Improving a nanobody against RaiA

The target is the ribosome-associated translation inhibitor RaiA from Alphaproteobacteria.

Target sequence: MQVRVSGKRMEIGGALPQRVRLQVQSAIEKYFDGGAHVSVVFSREGTFLRADCMVHLDSGIVLKAAGDGNDAYRAFDEALQRMEKRVRRYMRRLKGHHDRGRPPKGALS

Starting nanobody, numbered sequentially along the chain: QVQLVESGGGLVQAGGSLRLSCAASGFEDNDYSVYWYRQAPGKEREWVAAINSDSSRIEYADSVKGRFTISRDNAKNTVYLQMNSLKPEDTAVYYCYVSYAEDYWGQGTQVTVSA

The two are predicted to dock like this:
């Protein structure tokens, strides 16, 4: 799973990028068969930080979640928790009782 | 269909109060932060206030601290911005914003504060 970490008008350094990559892999890679690209963008809003997480599926579907907090780890933790919920909801829709088509490319059962 | 609708704007004298509402519909849950932004004529849009999903984290821009209060009623899917002690420099179009599956912006509500 490809994971890109960047800052919008802020420096991203230290252990943050590696931690984000590991946590994204741990939390959501199991739902996708290597057919997803993830970006996490950090930015500052007033006195707190914001993390925007986007998952691009090979099917063309994009899942997005954001989080905020007083440091980057808190902002990312909230964004990732929200992303995992949205991934689970997306996966439930693919398994929906009325949908007999093939799952979208890049989705895991 | 996801929709954000602001209301409660209007004309008010300096020192007065207004309460803005941001009504959300079409979201599958309430697990998102809501942000208020404003844009005055000829100026860049600026952030005003934010509230997370359970109201446990609330933030304000320095220019509105102590005068504005953001609150949230998840049973009504509505976020409020109580604006007290209004000043002419608070004149702007006020927008609510959510980043959920996509970026969602309301159409905005005009607030005009006269001297």
């Amino acid at each position: 799973m490809q994971v890109r970490v960047s800052g919008k008008r802020m420096e991203i350094g230290g252990a943050l990028p590696q931690r984000v990559r590991l946590q994204v892999q741990s939390a959501i890679e199991k739902y996708f068969d290597g057919g997803a690209h993830v970006s996490v963008v950090f930015s500052r809003e007033g006195t707190f930080l914001r993390a925007d997480c986007m998952v691009h599926l090979d099917s063309g579907i994009v899942l997005k979640a954001a989080g905020d907090g007083n440091d980057a780890y808190r902002a990312f933790d909230e964004a990732l928790q929200r992303m995992e919920k949205r991934v689970r909801r997306y996966m439930r829709r693919l398994k929906g009782h009325h949908d007999r088509g093939r799952p979208p490319k890049g989705a895991l059962s | 269909q996801v929709q954000l609708v602001e209301s409660g704007g209007g004309l008010v004298q300096a020192g007065g109060s207004l309460r803005l509402s941001c009504a959300a519909s079409g979201f599958e849950d309430n697990d998102y932060s809501v942000y208020w932004y404003r844009q005055a004529p000829g100026k860049e849009r600026e952030w005003v206030a934010a509230i997370n999903s359970d109201s446990s984290r609330i933030e304000y821009a320095d220019s509105v601290k102590g005068r504005f209060t953001i609150s949230r009623d998840n049973a009504k899917n509505t976020v409020y911005l109580q604006m007290n002690s209004l000043k002419p420099e608070d004149t702007a179009v006020y927008y609510c914003y959510v980043s959920y599956a996509e970026d969602y912006w309301g159409q905005g509500t005009q607030v005009t504060v006269s001297a």

All structures and binding effects described here are computed predictions, not measurements.

What happens when the nanobody takes the replacements Y35->S in CDR1 and S99->E in CDR3? Computed binding goes down sharply. Y35 rests against the target's F48 and hydrogen-bonds to its D68, while S99 only grazes the target. The variant cannot be placed reliably, so the reason is an inference: serine may be too small to cover F48, or glutamate may be repelled by the target's nearby D52.

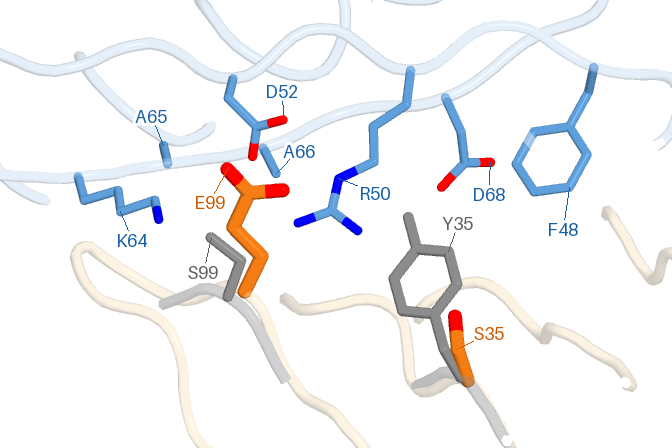
Y35->S and S99->E overlaid on the earlier pose near target F48, D52 and D68, with old side chains gray, new ones orange and target residues blue. Each close-up shows one of several predicted models, with close polar atoms joined by dashes; only those that persist from model to model count as bonds in the text.

What about removing just two hydroxyl groups from the starting design, with Y35->F and, in CDR3, Y100->F? This is predicted to be very harmful. Both rings remain, but they cannot make the tyrosines' hydrogen bonds to target D68 and R89. No dependable pose emerges, and the step cannot tell us which loss, if either, is responsible.

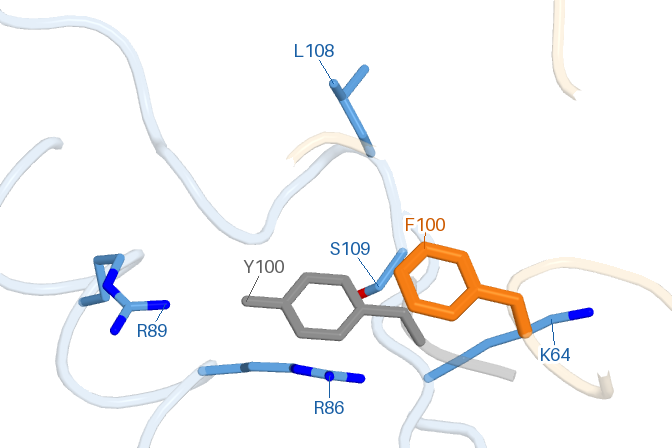
Y100->F beside target K64, R86 and R89.

How does the starting design respond to R57->I in CDR2 with A101->G in CDR3? It is predicted to bind more weakly. R57 forms salt bridges with target D68 and E78 and a hydrogen bond to the D68 backbone, none of which an isoleucine side chain can supply. A101 hardly reaches target K64, though glycine could loosen the loop. Both explanations are tentative because the variant's placement is uncertain.

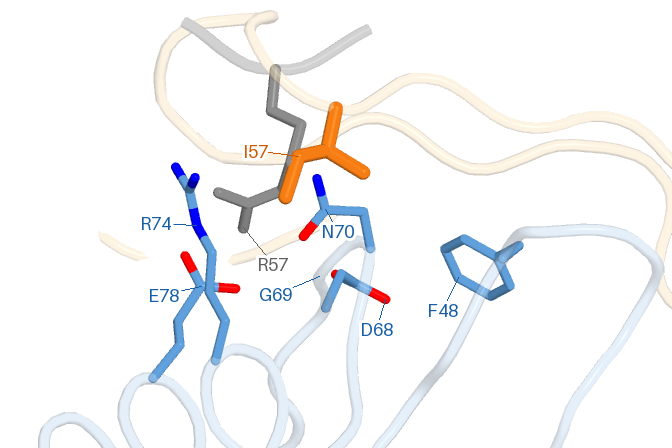
R57->I near target D68, G69 and E78.

Suppose the replacements are Y97->R and Y100->I, both in CDR3? The variant scores below the starting design. Y97 lies against target R50 and hydrogen-bonds to it, and Y100 lies against target R86. The model does not settle on a new pose, but arginine would plausibly face a like charge, and isoleucine lacks a flat ring to lay along R86.

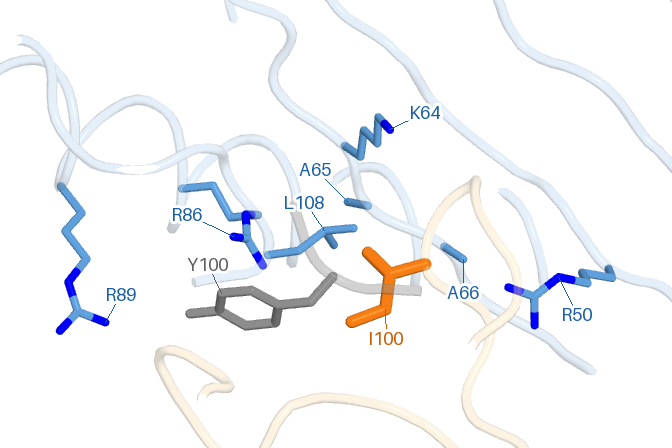
Y100->I with target R50, K64, R86 and R89.

What follows from S33->P in CDR1 together with Y100->H? The modelled interface deteriorates badly, leaving no trustworthy pose. S33 hydrogen-bonds to target D68 and R82. Proline has no hydroxyl and constrains the backbone, which may explain the drop, although its effect cannot be separated from that of the histidine.

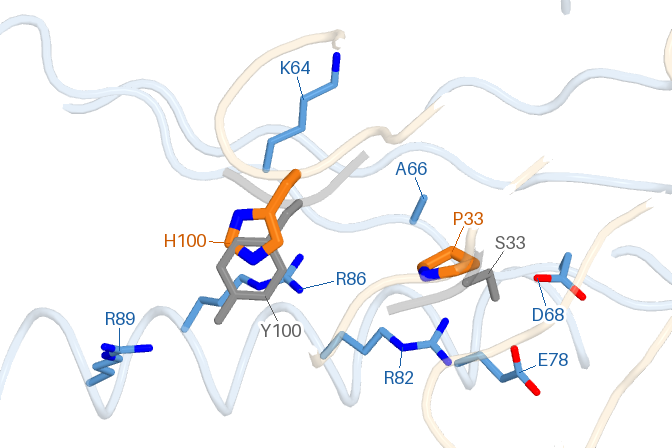
S33->P and Y100->H near target D68, R82, R86 and R89.

And if both positions become glutamine, through S33->Q and Y100->Q? Computed binding falls far below that of the start. Glutamine can form hydrogen bonds, but it may be too long for serine's place by target D68 and R82, and it offers no ring to target R86. The new contacts are too uncertain to check either idea.

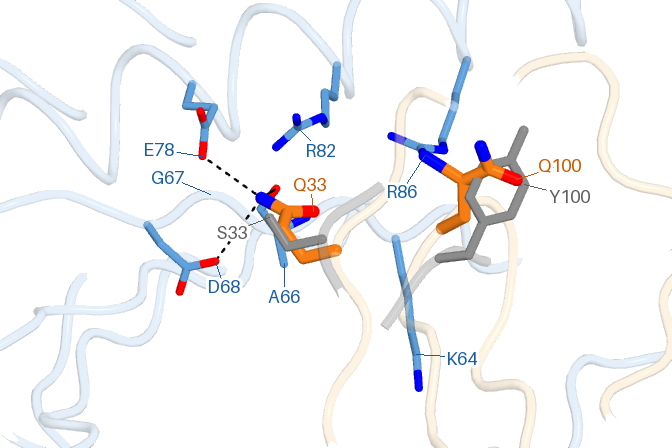
S33->Q and Y100->Q near target D68, E78, R82 and R86.

Does pairing Y100->H with D31->S in CDR1 help or hurt? The pair is predicted to be strongly harmful. D31 forms salt bridges with R82 and K85 on a positively charged target helix. Neutral serine cannot keep them, a likely cost, though there is no reliable pose to confirm it.

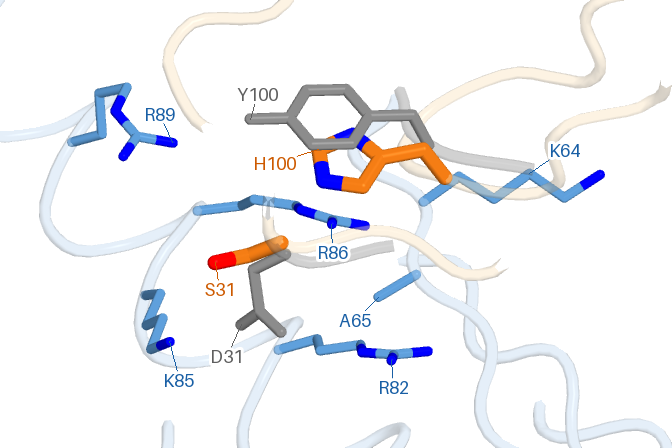
D31->S and Y100->H overlaid on the earlier pose beside target R82, K85, R86 and R89.

What if an aspartate leaves CDR1 and another appears in CDR3, with D31->T and S99->D? This variant scores far below the start, which remains the best design so far. Threonine also gives up the charge that pairs with target R82 and K85, and D99 would sit among mixed charges at target R50, D52 and K64. Either could matter, as the binding mode is unresolved.

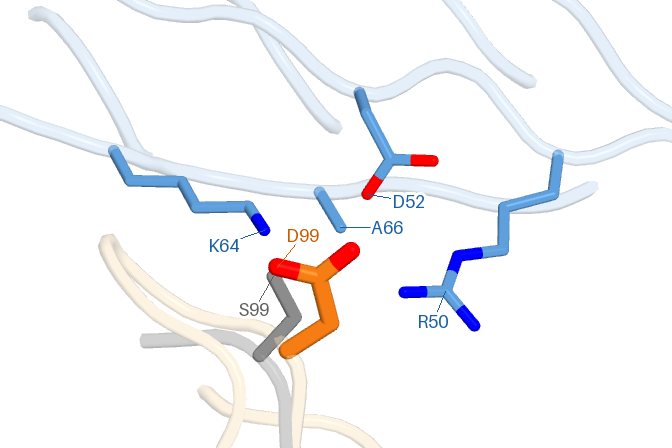
S99->D overlaid on the earlier pose near target R50, D52, K64 and A66.

How does Y35->V fare alongside a charge reversal in CDR3, D103->R? The modelled interface improves, and both replacements are carried forward. V35 still touches target F48 but has no hydrogen bond to target D68. Where D103 pairs with target K64, R103 forms salt bridges with target D52 and D68 and hydrogen-bonds to the backbone of target A51. It also lies against target R50, whose like charge those acids may offset.

The whole nanobody shifts. Its Y37, W47 and E59 gain contacts with target E45, T47 and N70, respectively, while its S33 and R57 lose bonds to target D68 and its D31 loses one to target R86. The gain may therefore belong to the new arrangement as much as to either side chain.

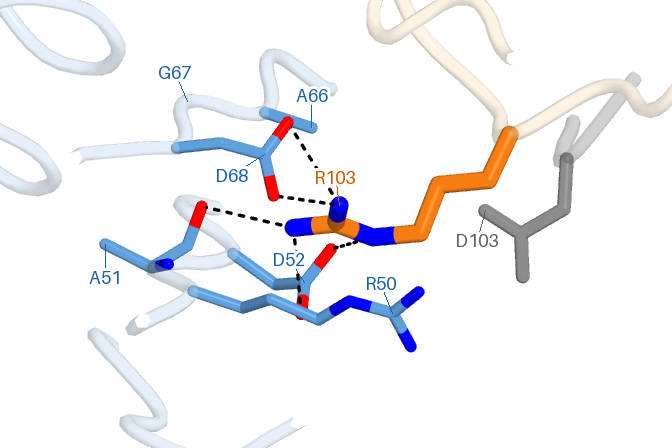
D103->R near target R50, A51, D52 and D68, with the old binder overlaid on the new pose.

From this design, what do S53->D in CDR2 and Y100->H do? Computed binding goes up, making this the best design so far. S53 only brushes target K85, whereas D53 forms a salt bridge with it. Position 100 keeps its backbone hydrogen bond to target A66, and histidine hydrogen-bonds to target R86 where tyrosine leans on it. Y100->H also appears in two earlier losing steps, so its partner replacement or the surrounding pose seems to matter.

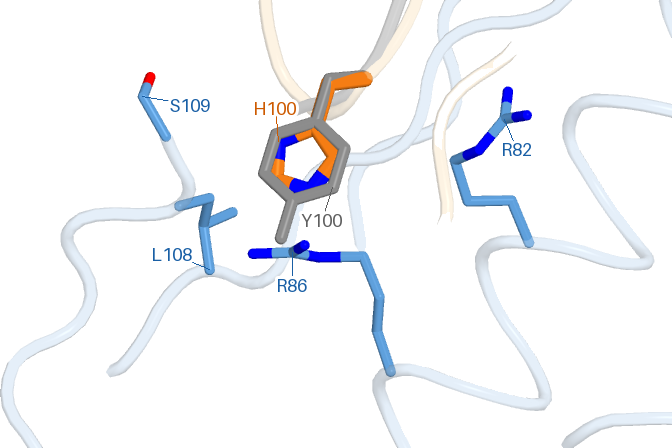
Y100->H beside target R82 and R86.

What comes of restoring two original tyrosines, with V35->Y and H100->Y? The nanobody is predicted to bind much more weakly. Y35 touches target F48 and D68 without recovering its hydrogen bond, and Y100 gives up the hydrogen bond to target R86. The binder's D31 also loses its hold on target R82. The larger rings may fit poorly in the shifted arrangement.

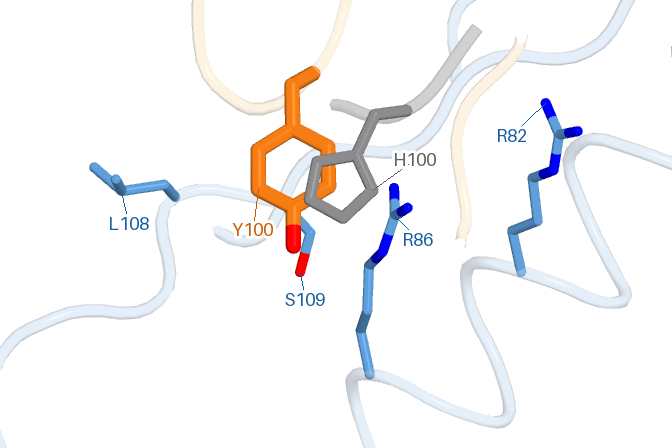
H100->Y beside target R82 and R86.

What is the effect of Y32->S in CDR1 combined with H100->D? The modelled interface deteriorates greatly. Position 32 scarcely meets target R82 in either form. D100 gains a salt bridge to target R86, and its backbone bonds to target R50 instead of A66, but the binder's D31 loses its bridges to target R82 and K85. One new charge pair apparently does not repay these losses.

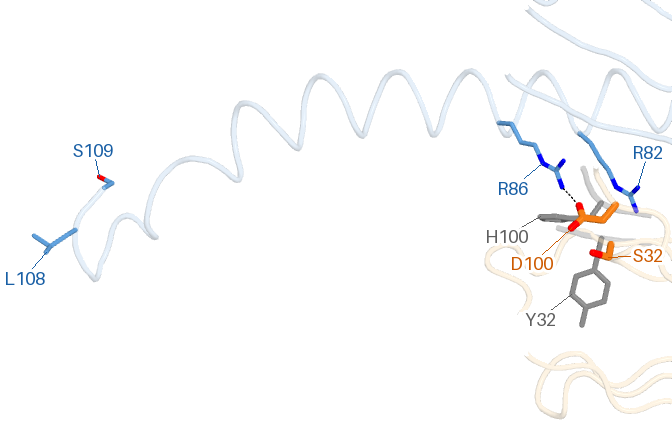
Y32->S and H100->D near target R82 and R86.

Where do Y32->Q, D53->I and R103->K lead together? The variant scores below the best design so far. Q32 stays marginal, and I53 loses the salt bridge to target K85 with nothing steady in its place. In the current best model R103 pairs with target E45, and lysine keeps that pairing. The binder's S99 gains hydrogen bonds to target R82, but its H100 loses the backbone bond to target A66. The losses at K85 and A66 are plausible causes.

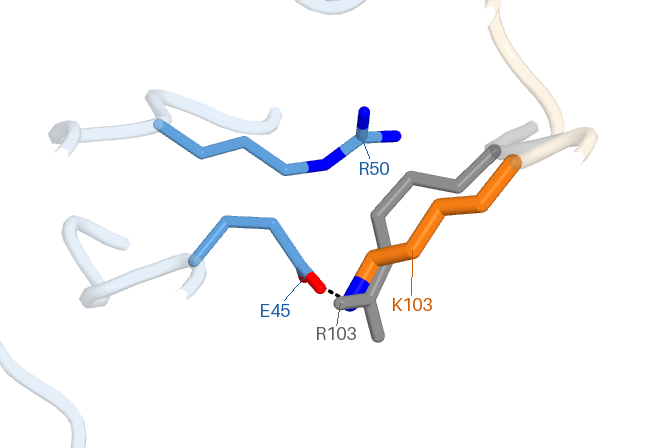
R103->K beside target E45 and R50.

What if S33->K is combined with a return to aspartate, R103->D? Computed binding goes down steeply, and no convincing pose remains. S33 at this stage hydrogen-bonds to target E78 and R82, where a long, positive lysine may crowd or repel the arginine. Aspartate at 103 would meanwhile turn an attraction to target E45 into a likely repulsion.

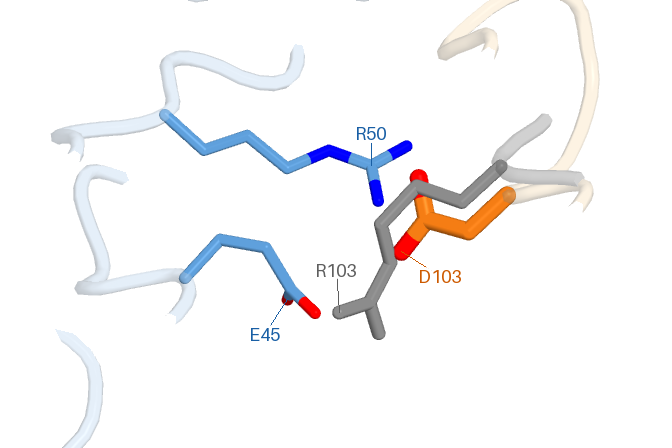
R103->D overlaid on the earlier pose beside target E45 and R50.

How do A50->I and R57->Y in CDR2 work out with Y97->S? The nanobody is predicted to bind much more tightly, and all three are kept. I50 retains alanine's contact with target F48 and also reaches target D68. R57 by now only skims the surface, whereas Y57 lies against target G69, R74 and E78 and hydrogen-bonds to both the backbone and side chain of target N70.

S97 gives up tyrosine's contacts with target D68, but the binder's V35 now touches that residue, and its N52 takes over from S33 in bonding to target E78. Fuller packing by CDR2 probably drives the gain, though no replacement is tested alone.

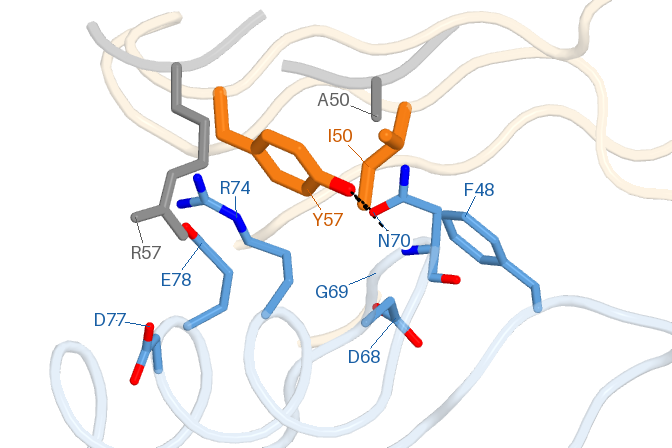
A50->I and R57->Y near target F48, D68, G69, N70, R74 and E78.

With those in place, what do Y32->E and R103->N bring? They are predicted to be very harmful and are not kept. E32 gains a salt bridge to target R86 and a hydrogen bond to the backbone of target A66. N103, however, makes no lasting contact, while R103 in the best design so far bridges to target D52 and D68 and bonds to the backbones of target A51 and G67. The pose shifts, and the binder's D31 and S33 lose their bonds to target R82. These losses seem to outweigh the new contacts.

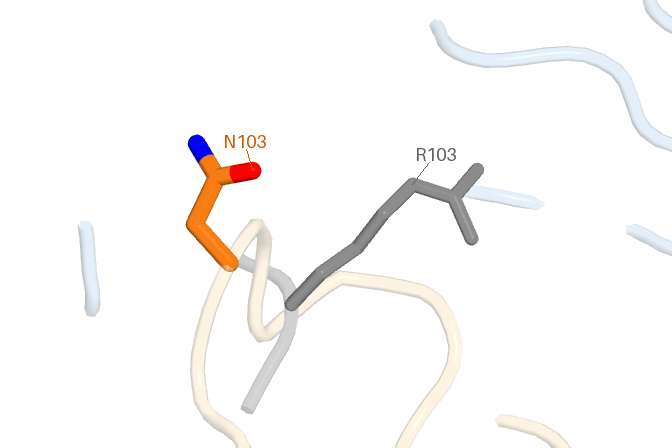
R103->N with the old binder overlaid on the new pose and no target residue near enough to draw.

The best design overall carries Y35->V, A50->I, S53->D, R57->Y, Y97->S, Y100->H and D103->R. It scores far above the start, and its interface is modelled with confidence.

Final sequence: QVQLVESGGGLVQAGGSLRLSCAASGFEDNDYSVVWYRQAPGKEREWVAIINDDSSYIEYADSVKGRFTISRDNAKNTVYLQMNSLKPEDTAVYYCSVSHAERYWGQGTQVTVSA

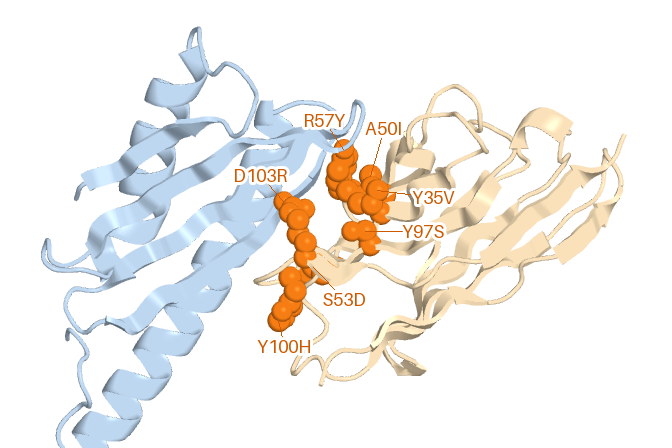
The final complex, with the target pale blue, the binder pale orange and side chains that differ from the start as orange spheres.

Against this target, the predictions favor acidic binder residues facing the basic helix: D29 with target R89, D31 with target R82 and K85, and D53 with target K85. Beside them they favor a small hydrogen-bonding S33 at target R82, and H100, which bonds to target R86 while its backbone holds target A66.

Over the target's strands, the predictions favor hydrophobic V35, W47 and I50 around target F48, with a hydrogen-bonding ring at binder position 57 by target N70. In this pose they also favor a long, positive arginine at 103 that reaches target acids and backbone. Because replacements always come in groups, each preference is an inference. The predictions weigh against removing the charge at 31 or 53, putting proline or a long side chain at 33, shortening R103, and gaining a single salt bridge at the cost of the established contacts with target R82.